Side-chain edits in a minibinder against a DUF1579 protein

The target was a DUF1579 domain-containing protein from Alphaproteobacteria.

Target sequence: MISTLLSASPGRADPGAFTGLAGAWHGSGTVALEDGSTERIRCRATYGVTGPRMSLVLTCASDAYKFGLQADVLAEGSTISGSWTETSRGVSGVLQGRGGGGNFQLVATTAGFNANIALATRGNKQSVSIRADSQFRAANIALSR

Starting binder sequence: MSLKEYMEKNKRELSKILIDKEKKKFDDFLKRTAKDKGMNDDQKKKRTKQIVFLMRAAVELWGGAAANQ

Predicted structure:
């Protein structure tokens, strides 16, 4: 009996920079403001991963504010590039940086600000640290799936 | 200034920079805060001030860049 020789089933494709991110994540965090106050937020993040491409839909809310982000990025080796849009106001910018293995250092840029983003993923846990040059100084978010 | 006057003043000032969804969320926040029996008026004013600062910062982050840069 000649069996199907599609031994390609073992999938030897190199894991892309975004391997392990796919899925729906949820969690909470804090936003630190320039006046020393902090605000709790709750977030949901959905990652779609197709080879070297990743899409993200992120929604976060506090008592009085809600925002949504959509991002589309490409990995070329460890080099990450792409775009993002805040969906409530339609403001867009670029994402650039480096990463792989679930760990990323990115800069989000618009005409009005830069934000440094550190993303660390281990299994079903992810931390997101954001630092910006605005009155919105920092955010730290812990996600799980 | 009374709590009511403080809240109405901030509602008027923020309405100049907020979009409709944000105005609704701020109005809902003010209503919940005004009715919160766990806070006195000074505490309600302080919480309102914090949220006003947050919303102005968020508008600067997401909204003001395109208009002013």
């Amino acid at each position: 009996m000649i069996s199907t020789l599609l031994s390609a089933s073992p999938g030897r494709a190199d894991p892309g920079a975004f391997t392990g991110l796919a899925g729906a994540w949820h969690g909470s965090g804090t936003v630190a403001l320039e006046d020393g106050s902090t605000e709790r937020i709750r977030c949901r993040a959905t990652y779609g991963v197709t080879g070297p491409r990743m899409s993200l839909v992120l929604t976060c809310a506090s008592d009085a504010y809600k925002f949504g982000l959509q991002a589309d990025v490409l990995a070329e080796g460890s080099t990450i590039s792409g775009s993002w849009t805040e969906t409530s106001r339609g403001v867009s910018g670029v994402l650039q940086g480096r990463g792989g293995g679930g760990n990323f250092q990115l800069v989000a840029t618009t005409a009005g600000f830069n934000a440094n983003i550190a993303l660390a993923t281990r299994g079903n846990k992810q931390s997101v640290s954001i630092r910006a040059d605005s009155q919105f100084r920092a955010a730290n978010i812990a996600l799980s799936r | 200034m009374s709590l009511k006057e403080y809240m109405e003043k901030n509602k008027r000032e923020l309405s100049k920079i907020l979009i409709d969804k944000e105005k609704k969320k701020f109005d809902d926040f003010l209503k919940r805060t005004a009715k919160d029996k766990g806070m006195n008026d000074d505490q309600k004013k302080k919480r309102t001030k914090q949220i006003v600062f947050l919303m102005r910062a968020a508008v600067e982050l997401w909204g003001g860049a395109a208009a002013n840069q």

All structures and binding outcomes here were predicted by computer rather than measured.

1. Leu18Val in the binder was expected to lower affinity relative to the parent, meaning the best design so far, here the starting sequence. Leu18 lay in a loop and only grazed target Arg89. The valine variant could not be placed reliably on the target, so its contacts offered no explanation. Leucine was retained.

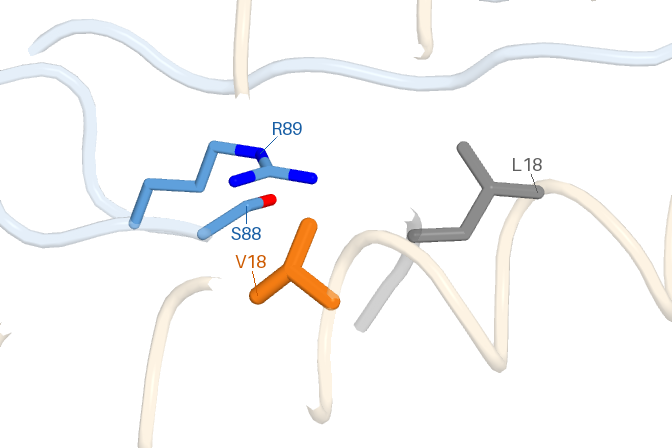
Leu18Val near target Ser88 and Arg89, with the variant overlaid on the parent's pose, the old side chain in gray, the new one in orange and target residues in blue. Here and below, any dashes link polar atoms that lie close in one sampled model; only those that persist from model to model count as bonds in the text.

2. With Ala58Phe swapped in, the design ended up a stronger predicted binder. Ala58, in helix 3, touched only target Tyr65, whereas phenylalanine also reached Phe67 and Phe136, and binder Trp62 gained a hydrogen bond to target Tyr65. The ring probably filled space among these aromatic residues that a methyl group left empty. This variant became the parent.

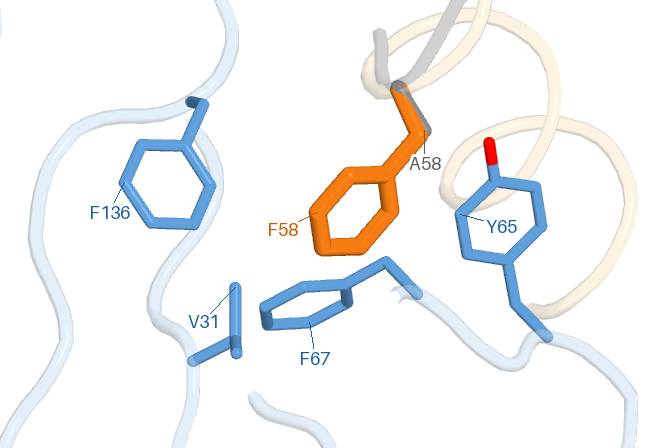
Ala58Phe with target Val31, Tyr65, Phe67 and Phe136.

3. Ile51Phe probably impaired binding severely, according to the prediction. The new ring in helix 3 kept isoleucine's contact with target Ala64 and added Asp63. Although other contacts formed, binder Phe29 lost target Ala64, binder Arg32 lost its hydrogen bond to the target Asp63 backbone, and binder Ile19 lost target Arg89. The extra bulk may have displaced neighboring side chains from the target loop. Isoleucine stayed.

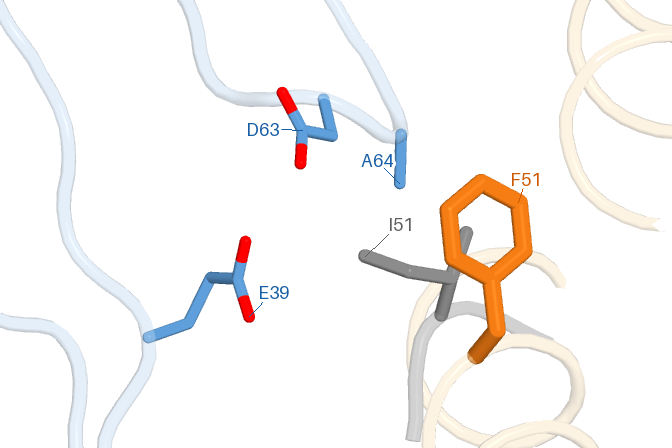
Ile51Phe with target Glu39, Asp63 and Ala64.

4. Phe53Lys in the binder was expected to raise affinity. Phe53, in helix 3, had rested against target Leu33 and Asp35, and lysine instead formed a salt bridge with Asp35. A positive charge apparently suited this acidic edge better than an aromatic ring did, even though binder Leu54 and Trp62 each gave up some packing. The edit was carried forward.

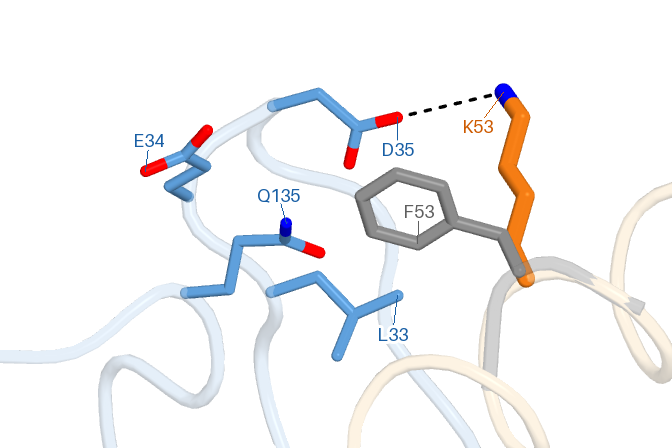
Phe53Lys with target Leu33, Glu34, Asp35 and Gln135.

5. Swapping in Lys25Trp gave a stronger predicted binder. Lys25, in helix 2, had lain against target Ala64, Tyr65 and Lys66, and tryptophan kept the contacts with Tyr65 and Lys66. Since it gained no new partner, the benefit may have come from offering a more hydrophobic surface or from removing a positive charge beside target Lys66. This variant became the parent.

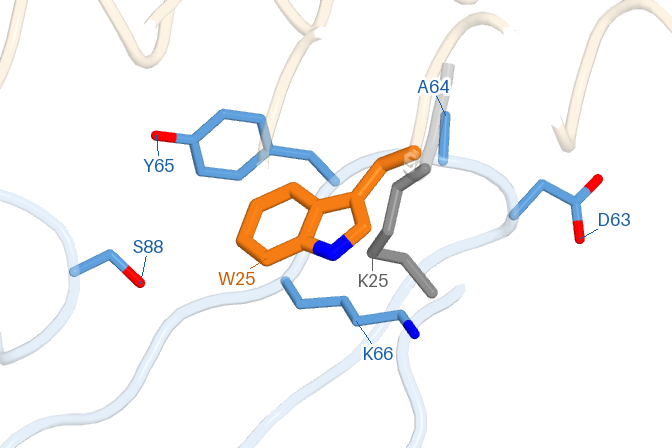
Lys25Trp with target Ala64, Tyr65 and Lys66.

6. Ala65Gly made little or no difference to predicted binding. The alanine, in a binder loop, had touched target Val91 and Thr110, while glycine held no lasting contact. Binder Trp62 meanwhile picked up target Phe113. Either the methyl group contributed little or the new contact offset its loss. The parent was kept.

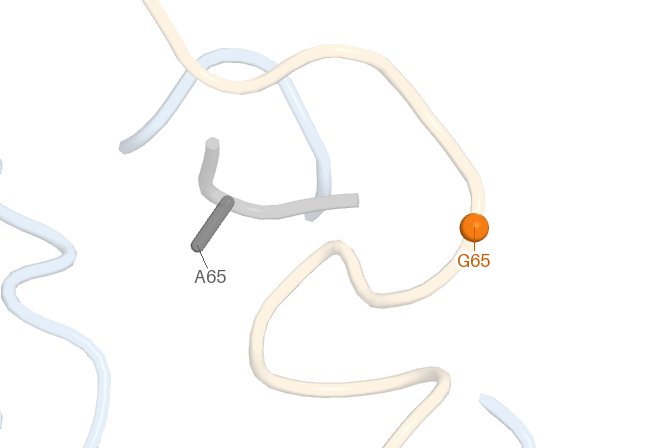
Ala65Gly, with the parent overlaid on the variant's pose and no target residue near enough to draw.

7. Val59Lys in the binder was expected to lower affinity. Val59, in helix 3, had packed against target Arg89, which lysine scarcely reached. Placing one positive charge near another probably cost more than was recovered through new contacts at binder Lys21, Trp62 and Asn68. Valine was retained.

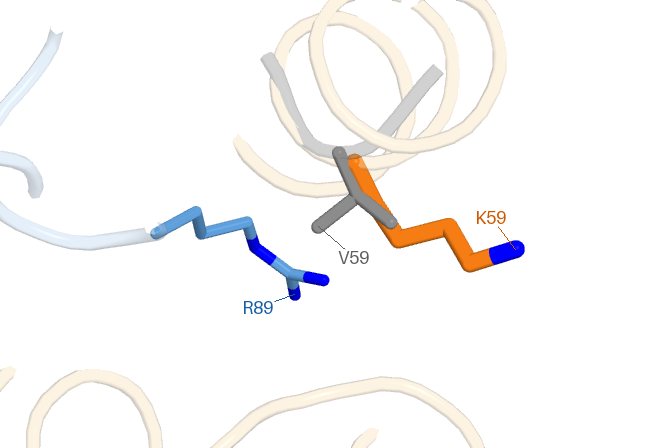
Val59Lys with target Arg89.

8. With Arg32Lys swapped in, the design was predicted to bind much like the parent. Arg32, in helix 2, had donated a hydrogen bond to the backbone of target Asp63, and lysine found no steady partner. That bond therefore seemed dispensable, although new packing by binder Lys21 and Ala65 may have compensated. The edit was not adopted.

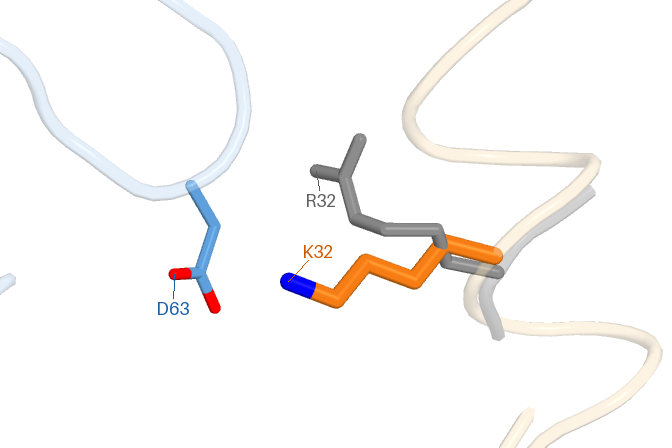
Arg32Lys with target Asp63.

9. Ile19Tyr greatly impaired modelled binding. Both side chains packed against target Arg89 from the binder loop preceding helix 2, so the contacts did not explain the drop. One possibility was that the loop could not easily accommodate a large aromatic ring. The parent remained unchanged.

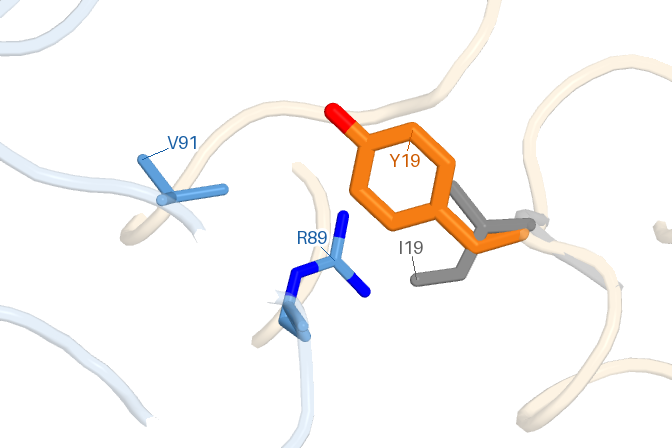
Ile19Tyr with target Arg89 and Val91, the parent overlaid on the variant's pose.

10. Ile19Thr in the binder was expected to leave affinity roughly intact. Threonine only brushed target Arg89, and binder Ile51 lost target Ala64, but binder Gln50 gained a hydrogen bond to target Ser37 and binder Ala65 reached target Phe113. Taken with the tyrosine result, this suggested that a compact, beta-branched shape mattered more at position 19 than close packing. Isoleucine was kept.

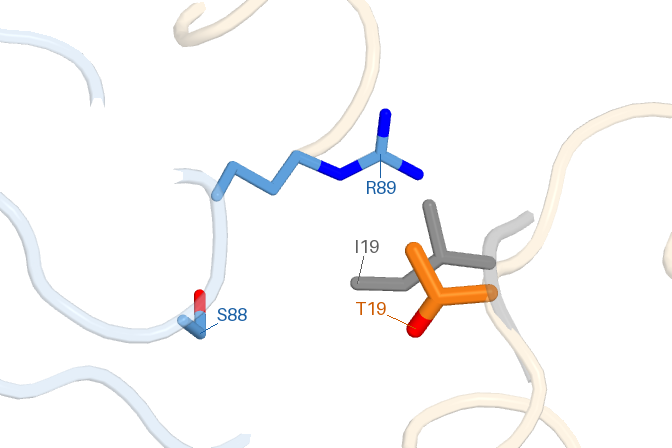
Ile19Thr with target Ser88 and Arg89.

11. Swapping in Arg47Leu and Ala57Ile together gave a far weaker predicted binder. In the parent's helix 3, Arg47 formed salt bridges with target Glu39 and Asp63, and Ala57 lightly touched target Leu33, Gln135 and Phe136. No reliable binding arrangement emerged for the variant. Loss of the charge, crowding by isoleucine or both could have been responsible, and neither edit was carried forward.

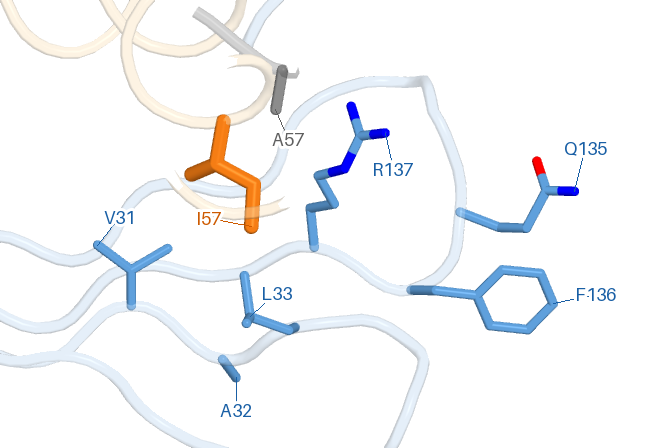
Ala57Ile with target Val31, Leu33, Gln135 and Phe136.

12. Ile51Arg combined with Ala65Val was predicted to impair binding severely. Arg51 added target Asp63 to the existing Ala64 contact, but binder Arg47 lost its salt bridges to target Glu39 and Asp63. Binder Val65 gave up target Val91 and Thr110 and only grazed Ala111. Like phenylalanine before it, arginine at position 51 may have disturbed its neighbors, though the paired edits prevented a firm assignment. Both were dropped.

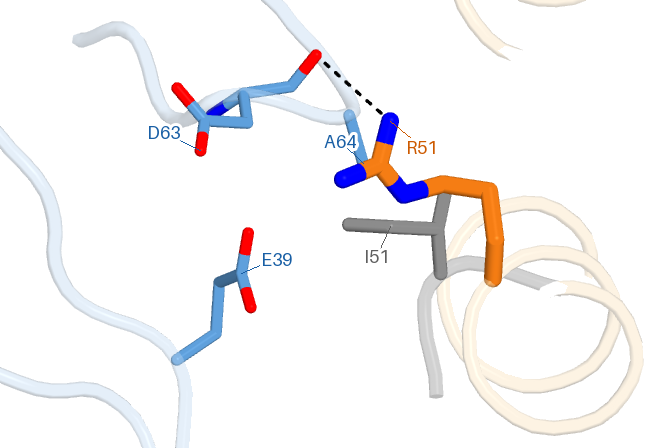
Ile51Arg with target Glu39, Asp63 and Ala64.

13. Phe58Asp in the binder was expected to lower affinity. Aspartate still touched target Tyr65 and Phe136 but no longer reached Phe67, and binder Glu22 and Trp25 lost their contacts with target Tyr65. A short, charged side chain is costly to bury among aromatic rings, and this result, like the comparison with alanine, suggested that the site favored a large hydrophobic group. Phenylalanine stayed.

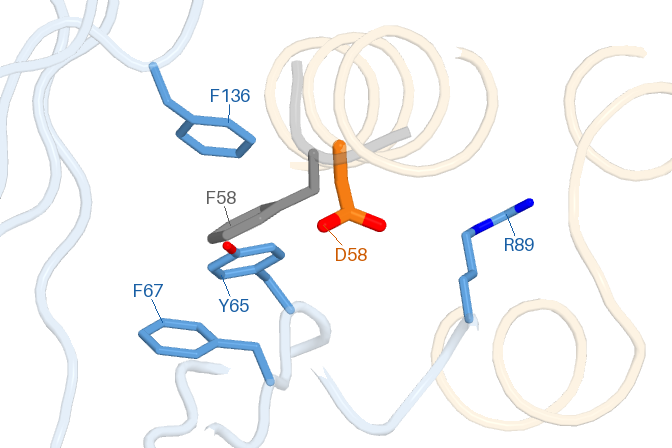
Phe58Asp with target Tyr65, Phe67, Arg89 and Phe136.

14. With Trp25Leu and Met55Phe swapped in, the design ended up a stronger predicted binder. Leucine preserved tryptophan's contacts with target Tyr65 and Lys66, while Phe55, in helix 3, added target Ala64 to methionine's contact with Tyr65. Binder Ile19 and Lys21 also engaged target Ser88, and binder Leu54 regained target Leu33. The pair may have fitted more closely around the target loop, but neither edit could be credited alone. Both entered the parent.

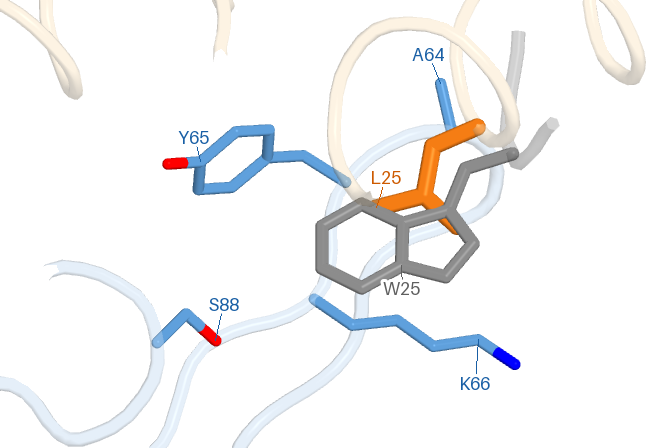
Trp25Leu with target Ala64, Tyr65, Lys66 and Ser88.

15. Glu60Leu sharply impaired computed binding. Glu60, in helix 3, had packed against target Gln135 and formed hydrogen bonds to both its backbone and its side chain. Leucine kept the packing but had no polar group to make those bonds, which probably accounted for much of the loss. Binder Lys21 and Trp62 also lost hydrogen bonds to the target. Glutamate was retained.

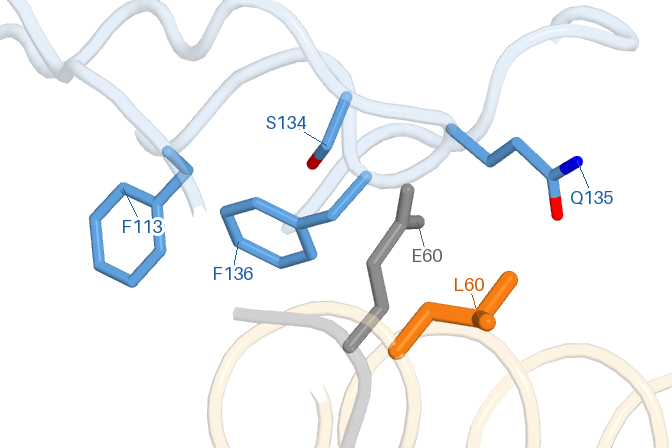
Glu60Leu with target Phe113, Ser134, Gln135 and Phe136.

16. Glu60Ser in the binder was expected to lower affinity greatly. Serine hardly reached target Gln135, and despite some new packing elsewhere, binder Ile19 and Lys21 lost target Ser88 and binder Glu22 lost its hydrogen bond to target Tyr65. Neither leucine's bulk nor serine's polarity had sufficed, suggesting that the position needed glutamate's combination of reach and hydrogen bonding, and perhaps its charge. The parent was kept.

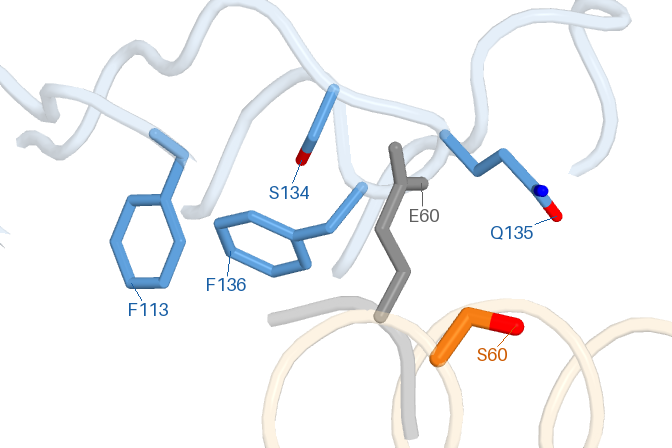
Glu60Ser with target Phe113, Ser134, Gln135 and Phe136.

The best design overall was variant 14, which differed from the start by Lys25Leu, Phe53Lys, Met55Phe and Ala58Phe. It was predicted to bind far better than the starting design, and its interface was modelled with confidence.

Final binder sequence: MSLKEYMEKNKRELSKILIDKEKKLFDDFLKRTAKDKGMNDDQKKKRTKQIVKLFRAFVELWGGAAANQ

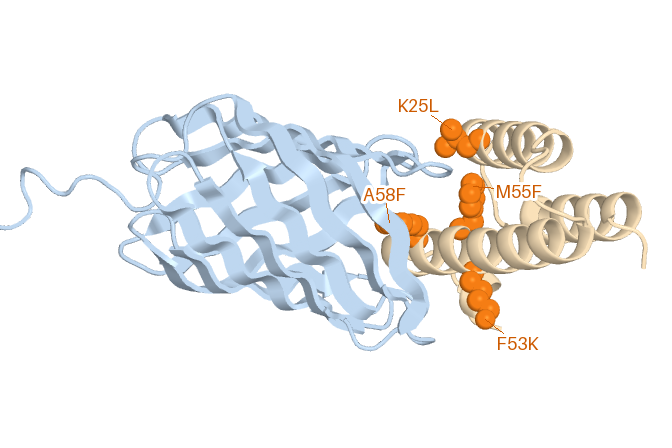
The whole final complex, with the target in pale blue, the binder in pale orange and the side chains that differ from the start as orange spheres.

Against this target, the predictions favored a hydrophobic center on binder helix 3. Binder Phe58 lay among target Val31, Tyr65, Phe67 and Phe136, accompanied by binder Leu54, Leu61 and Trp62, which packed against the target but were never varied. Binder Leu25 and Phe55, favored as a pair, covered the target stretch from Ala64 to Lys66.

Around that center, the predictions favored polar side chains with the charge and reach to meet their partners: binder Lys53 for target Asp35, binder Glu60 for target Gln135, and probably binder Arg47, never edited alone, for target Glu39 and Asp63. Binder positions 32 and 65 tolerated lysine and glycine, respectively. The changes to avoid in the binder were bulky replacements for Ile19 or Ile51, a small or acidic residue at 58, leucine or serine in place of Glu60, and a positive charge in place of Val59 beside target Arg89.